# Fitting a nanobody to a bacterial glyoxalase

A surface that mixes aromatic rings with charged groups poses two demands at once: a binder must cover the rings without stripping water from polar atoms that it cannot pair. This site on a bacterial glyoxalase, built from β-strands and neighbouring loops, presented that problem to a nanobody.

Target sequence: MVPVLNVRNVPAAIAYYRDKLGFRLDWEWGDPPGFACIDRGPVRIFLCQGAQGAPGMWLCVNVDDVDALHREYQASGAIIRQPPTNFPWGMREMNVEDLDGHRLRIGSDVIGPADEA

Starting nanobody: EVQLVESGGGLVQPGGSLRLSCAASGFTFLDSLMAWFRQAPGKEREGVSGILTGHGATYYADSVKGRFTISSDNAKNTVYLQMNSLRPEDTAVYYCARMDLTKRGRSLNDYMDYWGKGTLVTVSS

In silico complex, binder last:
Amino acid sequence: MVPVLNVRNVPAAIAYYRDKLGFRLDWEWGDPPGFACIDRGPVRIFLCQGAQGAPGMWLCVNVDDVDALHREYQASGAIIRQPPTNFPWGMREMNVEDLDGHRLRIGSDVIGPADEA
Amino acid sequence: EVQLVESGGGLVQPGGSLRLSCAASGFTFLDSLMAWFRQAPGKEREGVSGILTGHGATYYADSVKGRFTISSDNAKNTVYLQMNSLRPEDTAVYYCARMDLTKRGRSLNDYMDYWGKGTLVTVSS
Repeated sequence: MVPVLNVRNVPAAIAYYRDKLGFRLDWEWGDPPGFACIDRGPVRIFLCQGAQGAPGMWLCVNVDDVDALHREYQASGAIIRQPPTNFPWGMREMNVEDLDGHRLRIGSDVIGPADEA
Repeated sequence: EVQLVESGGGLVQPGGSLRLSCAASGFTFLDSLMAWFRQAPGKEREGVSGILTGHGATYYADSVKGRFTISSDNAKNTVYLQMNSLRPEDTAVYYCARMDLTKRGRSLNDYMDYWGKGTLVTVSS
């Protein structure tokens, strides 16, 4: 099942996900669009204006290298709520936010002892 | 086998109302993207409204917002299009369609893998 995010403005959300988070626009419906599909790798998301559901949804995404993605997102100007951090369950995770308060929790496997202070 | 059967078309006067039904079978109805399209004589088929069943997210073309309402009845595997305040420009064959979530394309029409036969709506004074 593809998650559906309630967004206030679909064109603005498309631009944010494309330009800041590296997603590709797959399709859109409307002029201006009120419904759209974006993807990046295996992650696929529907953006819908006026969809049911609370704002501020959380999506969990696994990537090969969260630190590389973090450098990309710093350069693009994405809203980063938590930089990559090691957690006790063996994952290194970053948290980013979109224009509507939705969160992506992005993780990869912990990389060795490189996190020693 | 996937089947989509539309009904409810007919002749109405401007300002009138019709309710179209699309009875679906042969697939898991919940969590499907279902849509209504229409095609007027001499024009390209255009999207009218869509619904993600189960979730309830809906979409409407600007030309029908406020006049048309899409809904679904999960117990009956049926999608409805309630059409109010009908205008002569709403005259068309209305098609029910289902999205193939595995396809890729550049428009919503490219994603639809099954189409009904259509039901004619004529709005005429």

Each step altered the best design so far, called the template. All structures and binding effects described here were computed, and however plausible, none was measured. Residues are numbered sequentially along each chain, not by an antibody scheme.

## Step 1: L108S

L108S replaced a leucine in the binder's third binding loop, CDR3. The starting design had no reliable placement on the target, so the leucine's contacts were unknown.

Swapping in serine was predicted to make the nanobody a far stronger binder, and the variant became the template. It took up a defined position, although S108 made no consistent contact with the target. The benefit was probably indirect, with a small polar residue suiting the loop's shape or exposure to water better than leucine.

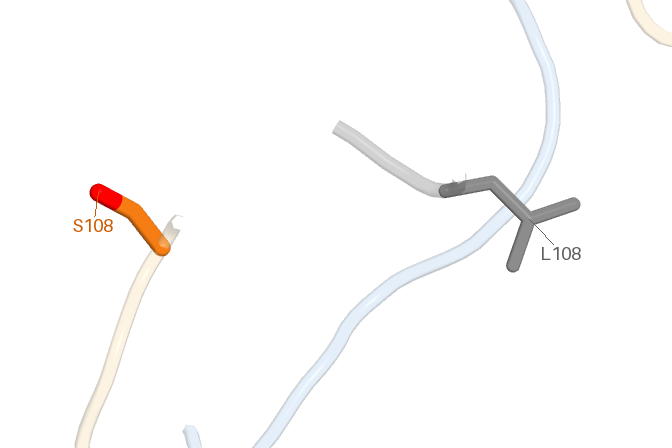
L108S, with the old binder laid onto the new pose; old side chains are gray, new ones orange and target residues blue, though none is near enough to appear here. The close-ups each come from a single predicted structure, whose polar contacts are dashed; the text counts only contacts that most of the models share.

## Step 2: K103Y

K103Y put an aromatic ring in CDR3, at a lysine whose backbone formed a hydrogen bond to target R44.

In this model, the substitution appeared to leave the nanobody far worse at binding, and the template stayed unchanged. No dependable complex emerged. Because the original bond came from the main chain, tyrosine could in principle have kept it, so the ring may instead have disturbed the loop conformation that presented it.

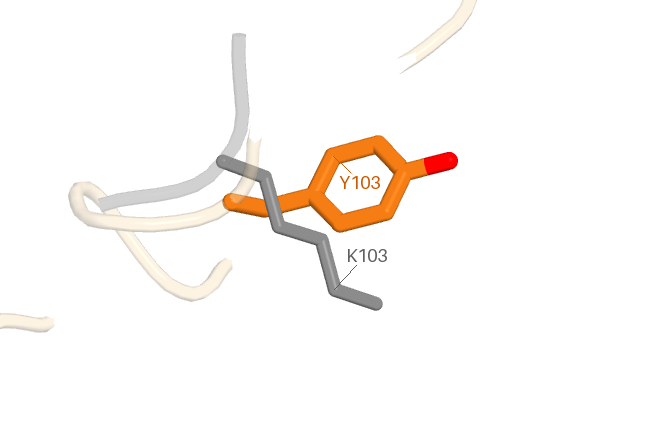
K103Y in the binder, with no target residue near enough to be drawn.

## Step 3: M112G

M112G removed a CDR3 side chain that rested against target W29.

Carrying glycine there, the nanobody was predicted to bind far worse than the template, so methionine was retained. The variant could not be placed with any certainty. Methionine's flexible, nonpolar chain moulds well to a tryptophan ring, and its removal probably left a gap while also loosening the base of the loop.

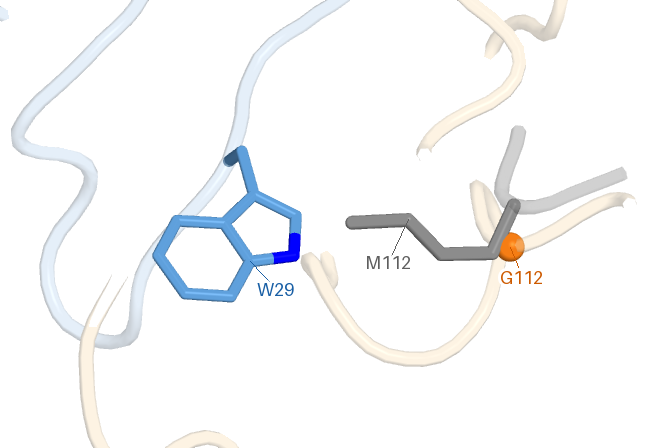
The binder's M112G substitution beside target W29.

## Step 4: L101F

L101F enlarged a CDR3 leucine that packed against target W27 and F46 and hydrogen-bonded through its backbone to target R44.

Introducing phenylalanine gave a far weaker binder in the prediction, and the substitution was dropped. The nanobody no longer had a well-defined position on the target. Aromatic neighbours do not guarantee room for another ring, and this space seemed better matched to leucine's compact, branched shape.

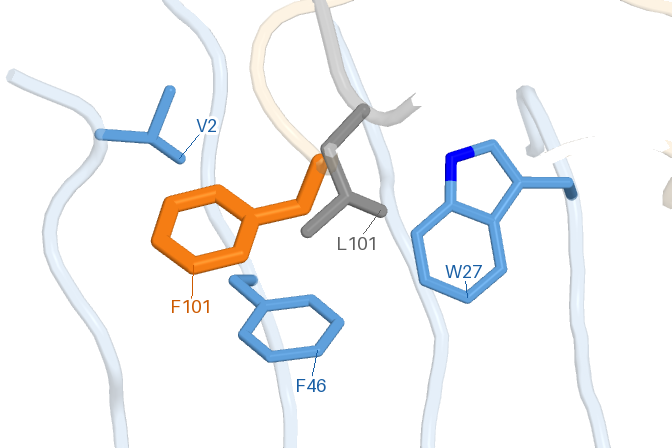
L101F with target V2, W27 and F46.

## Step 5: S107G

S107G removed the side chain of a CDR3 serine that had no persistent contact with the target.

As modelled, the change appeared to make the nanobody better at binding, and it joined L108S in the template. G107 formed a main-chain hydrogen bond with the backbone of target D26, while binder Y59 lost its bond to the backbone of target P32. Glycine can adopt backbone angles that other residues resist, which plausibly let the loop approach the target strand.

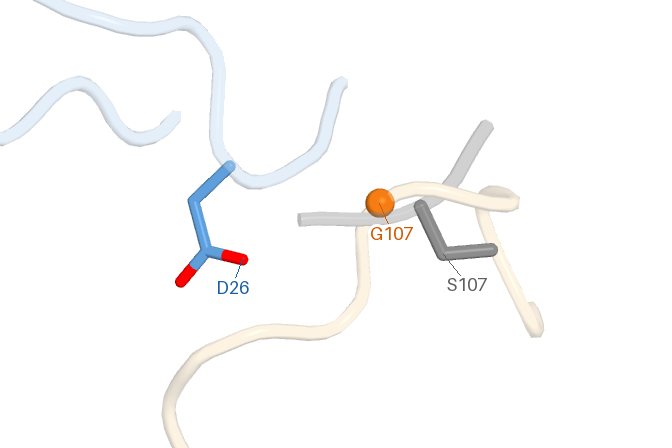
S107G next to target D26.

## Step 6: N109H

N109H exchanged an amide for an imidazole ring at a CDR3 position that only grazed target W27.

With histidine, the nanobody was expected to bind about as well as the template, which kept its asparagine. H109 lightly touched target W27 and E28. Neither side chain was closely engaged in this setting, which may explain why the exchange mattered little.

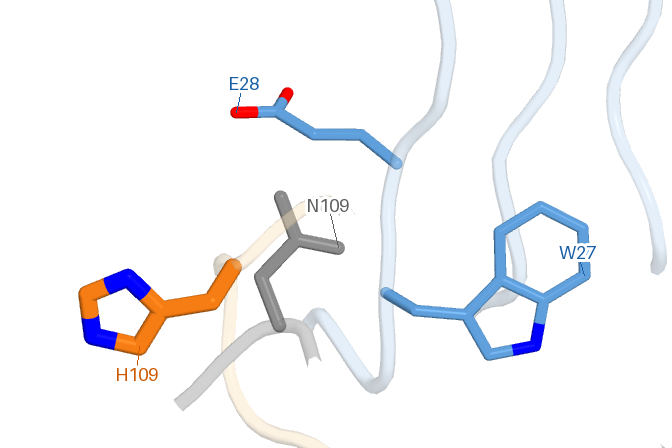
N109H with target W27 and E28.

## Step 7: T58N and R106D

T58N altered a CDR2 threonine that brushed target F35. R106D reversed the charge of a CDR3 arginine that lay against target W27 and bonded through its backbone to target D26.

Swapping in the pair was predicted to weaken binding, and neither was kept. N58 made light contact with target F35 and Q49, while D106 merely skimmed target R24 and D26. Binder R104 lost its packing on target R44 and sat near the like charge of target R24, although binder Y59 regained its bond to the target P32 backbone. An aspartate near target D26 may have displaced the loop by repulsion, but the two substitutions were not tested separately.

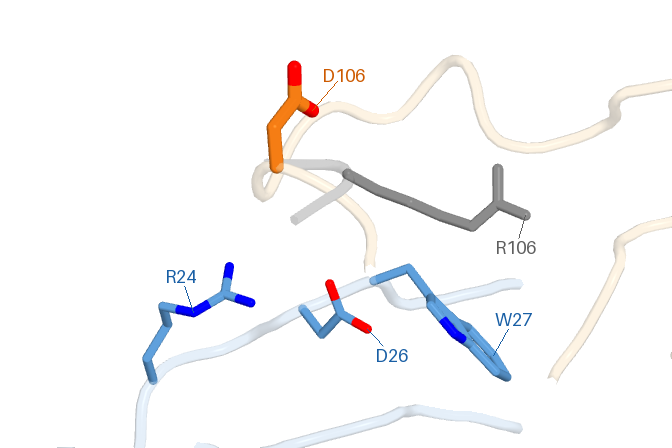
R106D with target R24, D26 and W27.

## Step 8: L52A

L52A shortened a CDR2 leucine that packed against target F35.

In this model, alanine appeared to leave the nanobody far worse at binding, so leucine stayed. No convincing bound arrangement remained. A single methyl group probably could not reach far enough to cover the phenylalanine ring, removing a hydrophobic support for CDR2.

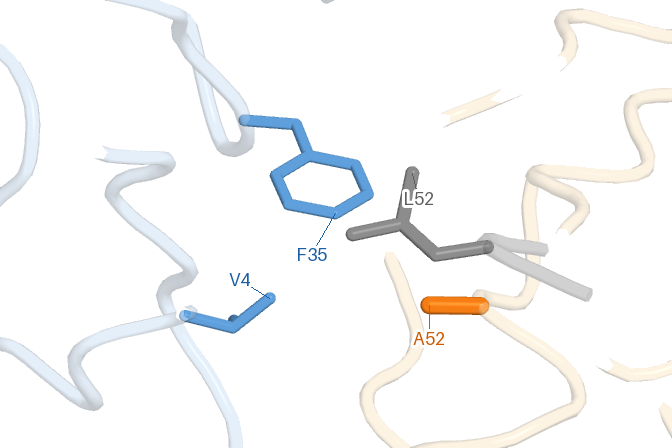
L52A with target V4 and F35.

## Step 9: A57G and D110N

A57G removed a CDR2 methyl group that sat against target F35 and C48. D110N neutralized a CDR3 aspartate that had no stable partner on the target.

Carrying both, the nanobody was predicted to bind better than the template and replaced it. N110 packed against target W29 and hydrogen-bonded to the backbone of target G30. G57 kept only faint contact with target F35 and C48, and binder R106 lost its bond to target D26 and its packing on target W27. A neutral amide is easier to bury than a carboxylate and can donate a hydrogen bond. That could account for the gain, though the credit cannot be assigned to either substitution alone.

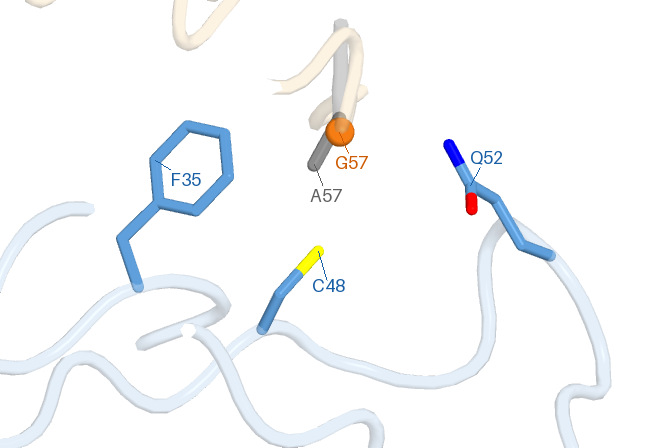
A57G with target F35, C48 and Q52.

## Step 10: Y59I

Y59I replaced a CDR2 tyrosine that lay across target W29, G30, G34 and F35 and hydrogen-bonded to the backbone of target D31.

Putting in isoleucine produced a weaker predicted binder, and tyrosine was retained. I59 still packed against target W29, G34 and F35, but the G30 contact and the hydrogen bond disappeared. Binder L52 gained packing on target C48, apparently too little to make up for tyrosine's reach and hydroxyl group.

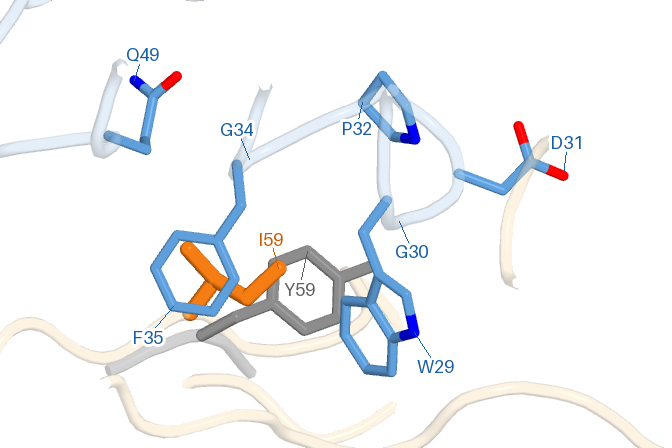
Y59I among target residues including W29, G30, D31, G34 and F35.

## Step 11: T58S

T58S removed a methyl group from the CDR2 threonine, which now lightly touched target F35, C48 and Q49.

In the model, serine appeared to make the nanobody worse at binding, and it was not adopted. S58 made the same marginal contacts, so these did not explain the loss. Threonine's β-branching may have helped hold the local backbone in an extended shape, a feature also absent from the asparagine tried earlier.

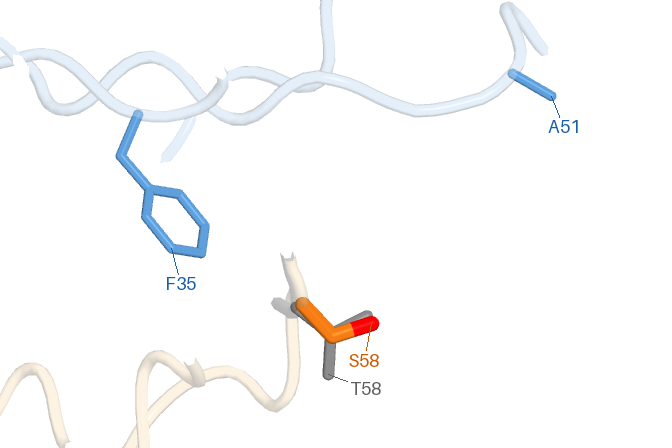
T58S with target F35 and A51.

## Step 12: G50P and L101W

G50P put proline at a CDR2 glycine in glancing contact with target W29 and F35. L101W enlarged the CDR3 leucine that met target W27 and F46 and bonded through its backbone to target R44.

With both substitutions, the nanobody was computed to bind far worse than the template, and both were discarded. The variant had no credible binding position. Crowding by tryptophan would agree with the earlier phenylalanine result, but proline could also have distorted CDR2.

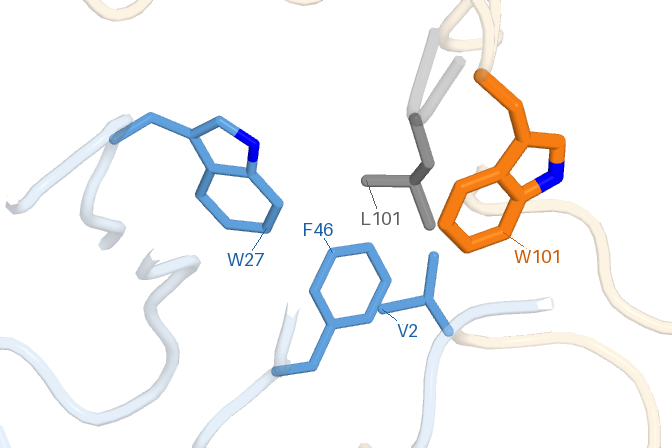
L101W with target V2, W27 and F46.

## Step 13: G56P and L101I

G56P constrained a CDR2 glycine that made no lasting target contact. L101I moved the branch point of the CDR3 side chain lying against target W27 and F46.

Swapping in these residues was predicted to leave a weaker binder, so the template stood. I101 preserved leucine's packing and its backbone bond to target R44. P56 grazed target V4 and binder H55 gained packing on target F46, but binder K103 lost its backbone bond to target R44. Either the altered branching or the stiffer CDR2 might have shifted the fit.

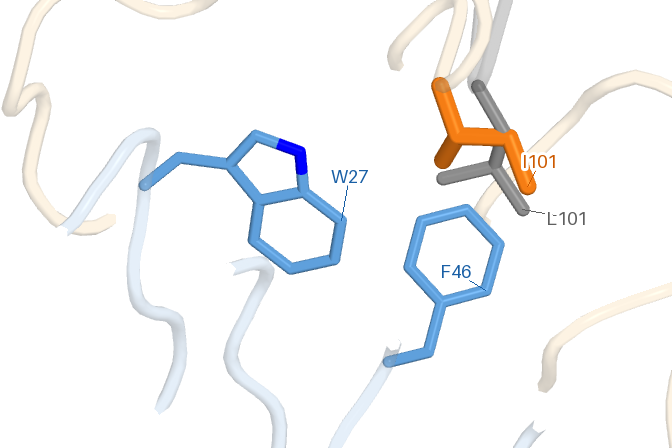
L101I with target W27 and F46.

## Step 14: L101F

L101F was tried again, on a template that had since acquired S107G, A57G and D110N. The leucine still contacted target W27 and F46, with its backbone bonded to target R44.

In this model, phenylalanine again appeared to leave the nanobody far worse at binding, and leucine remained. This time the complex was defined: F101 packed against both target rings but lacked the bond to target R44. The larger side chain probably found room by pushing its own backbone out of position.

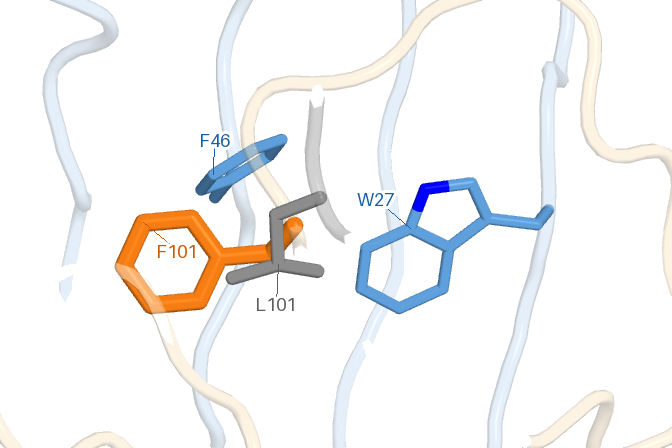
L101F with target W27 and F46.

## Step 15: R104K

R104K kept the positive charge of a CDR3 residue that formed a salt bridge with target D39.

Carrying lysine, the nanobody was predicted to bind much like the template, which retained arginine. K104 lacked the salt bridge and only brushed target D26 and R44. The ion pair therefore seemed to add little, perhaps because its attraction was offset by the cost of shedding water.

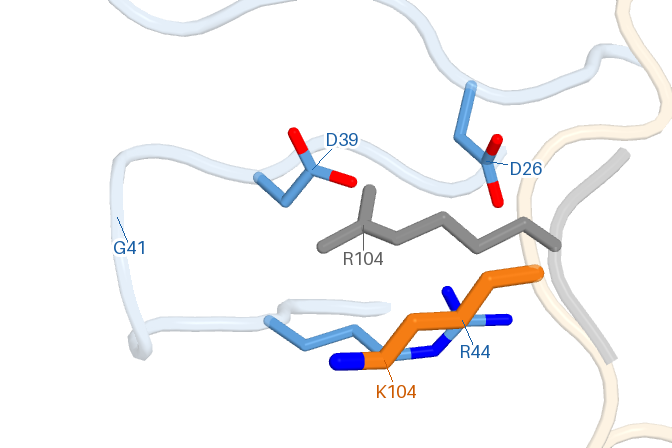
R104K with target D26, D39, G41 and R44.

## The resulting design and what the target favors

The best design was the template established in step 9, carrying A57G, S107G, L108S and D110N. It was predicted to bind far better than the starting nanobody, although its modelled interface was only moderately certain.

Final nanobody: EVQLVESGGGLVQPGGSLRLSCAASGFTFLDSLMAWFRQAPGKEREGVSGILTGHGGTYYADSVKGRFTISSDNAKNTVYLQMNSLRPEDTAVYYCARMDLTKRGRGSNNYMDYWGKGTLVTVSS

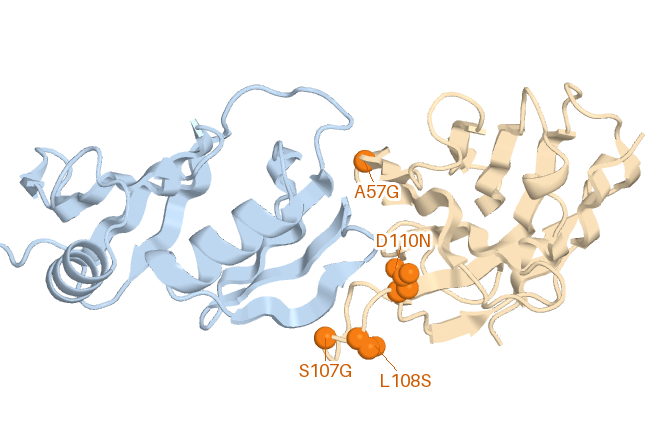
The whole final complex, with the target pale blue, the binder pale orange and the side chains that differ from the start as orange spheres.

The predictions favored well-fitted hydrophobic cover for the target's aromatic residues. On the binder, this meant leucine at 101 against target W27 and F46, methionine at 112 against target W29, leucine at 52 against target F35, and tyrosine at 59 for both packing and a hydrogen bond. Binder L33, A35, F37 and M99 also lined this patch, though they were never varied.

Around that core, the predictions favored a CDR3 able to make backbone hydrogen bonds to target D26 and R44, with lysine at 103, glycine at 107 and serine at 108. They also preferred threonine at binder position 58, and G57 and N110 as a pair. Histidine at 109 and lysine at 104 were tolerated without gain.

The changes to avoid, by these predictions, were aromatic side chains at binder positions 101 and 103 and the trimming of L52, T58, Y59 or M112. Prolines at 50 and 56, isoleucine at 101 and aspartate at 106 were also suspect, although each was tested only alongside another substitution.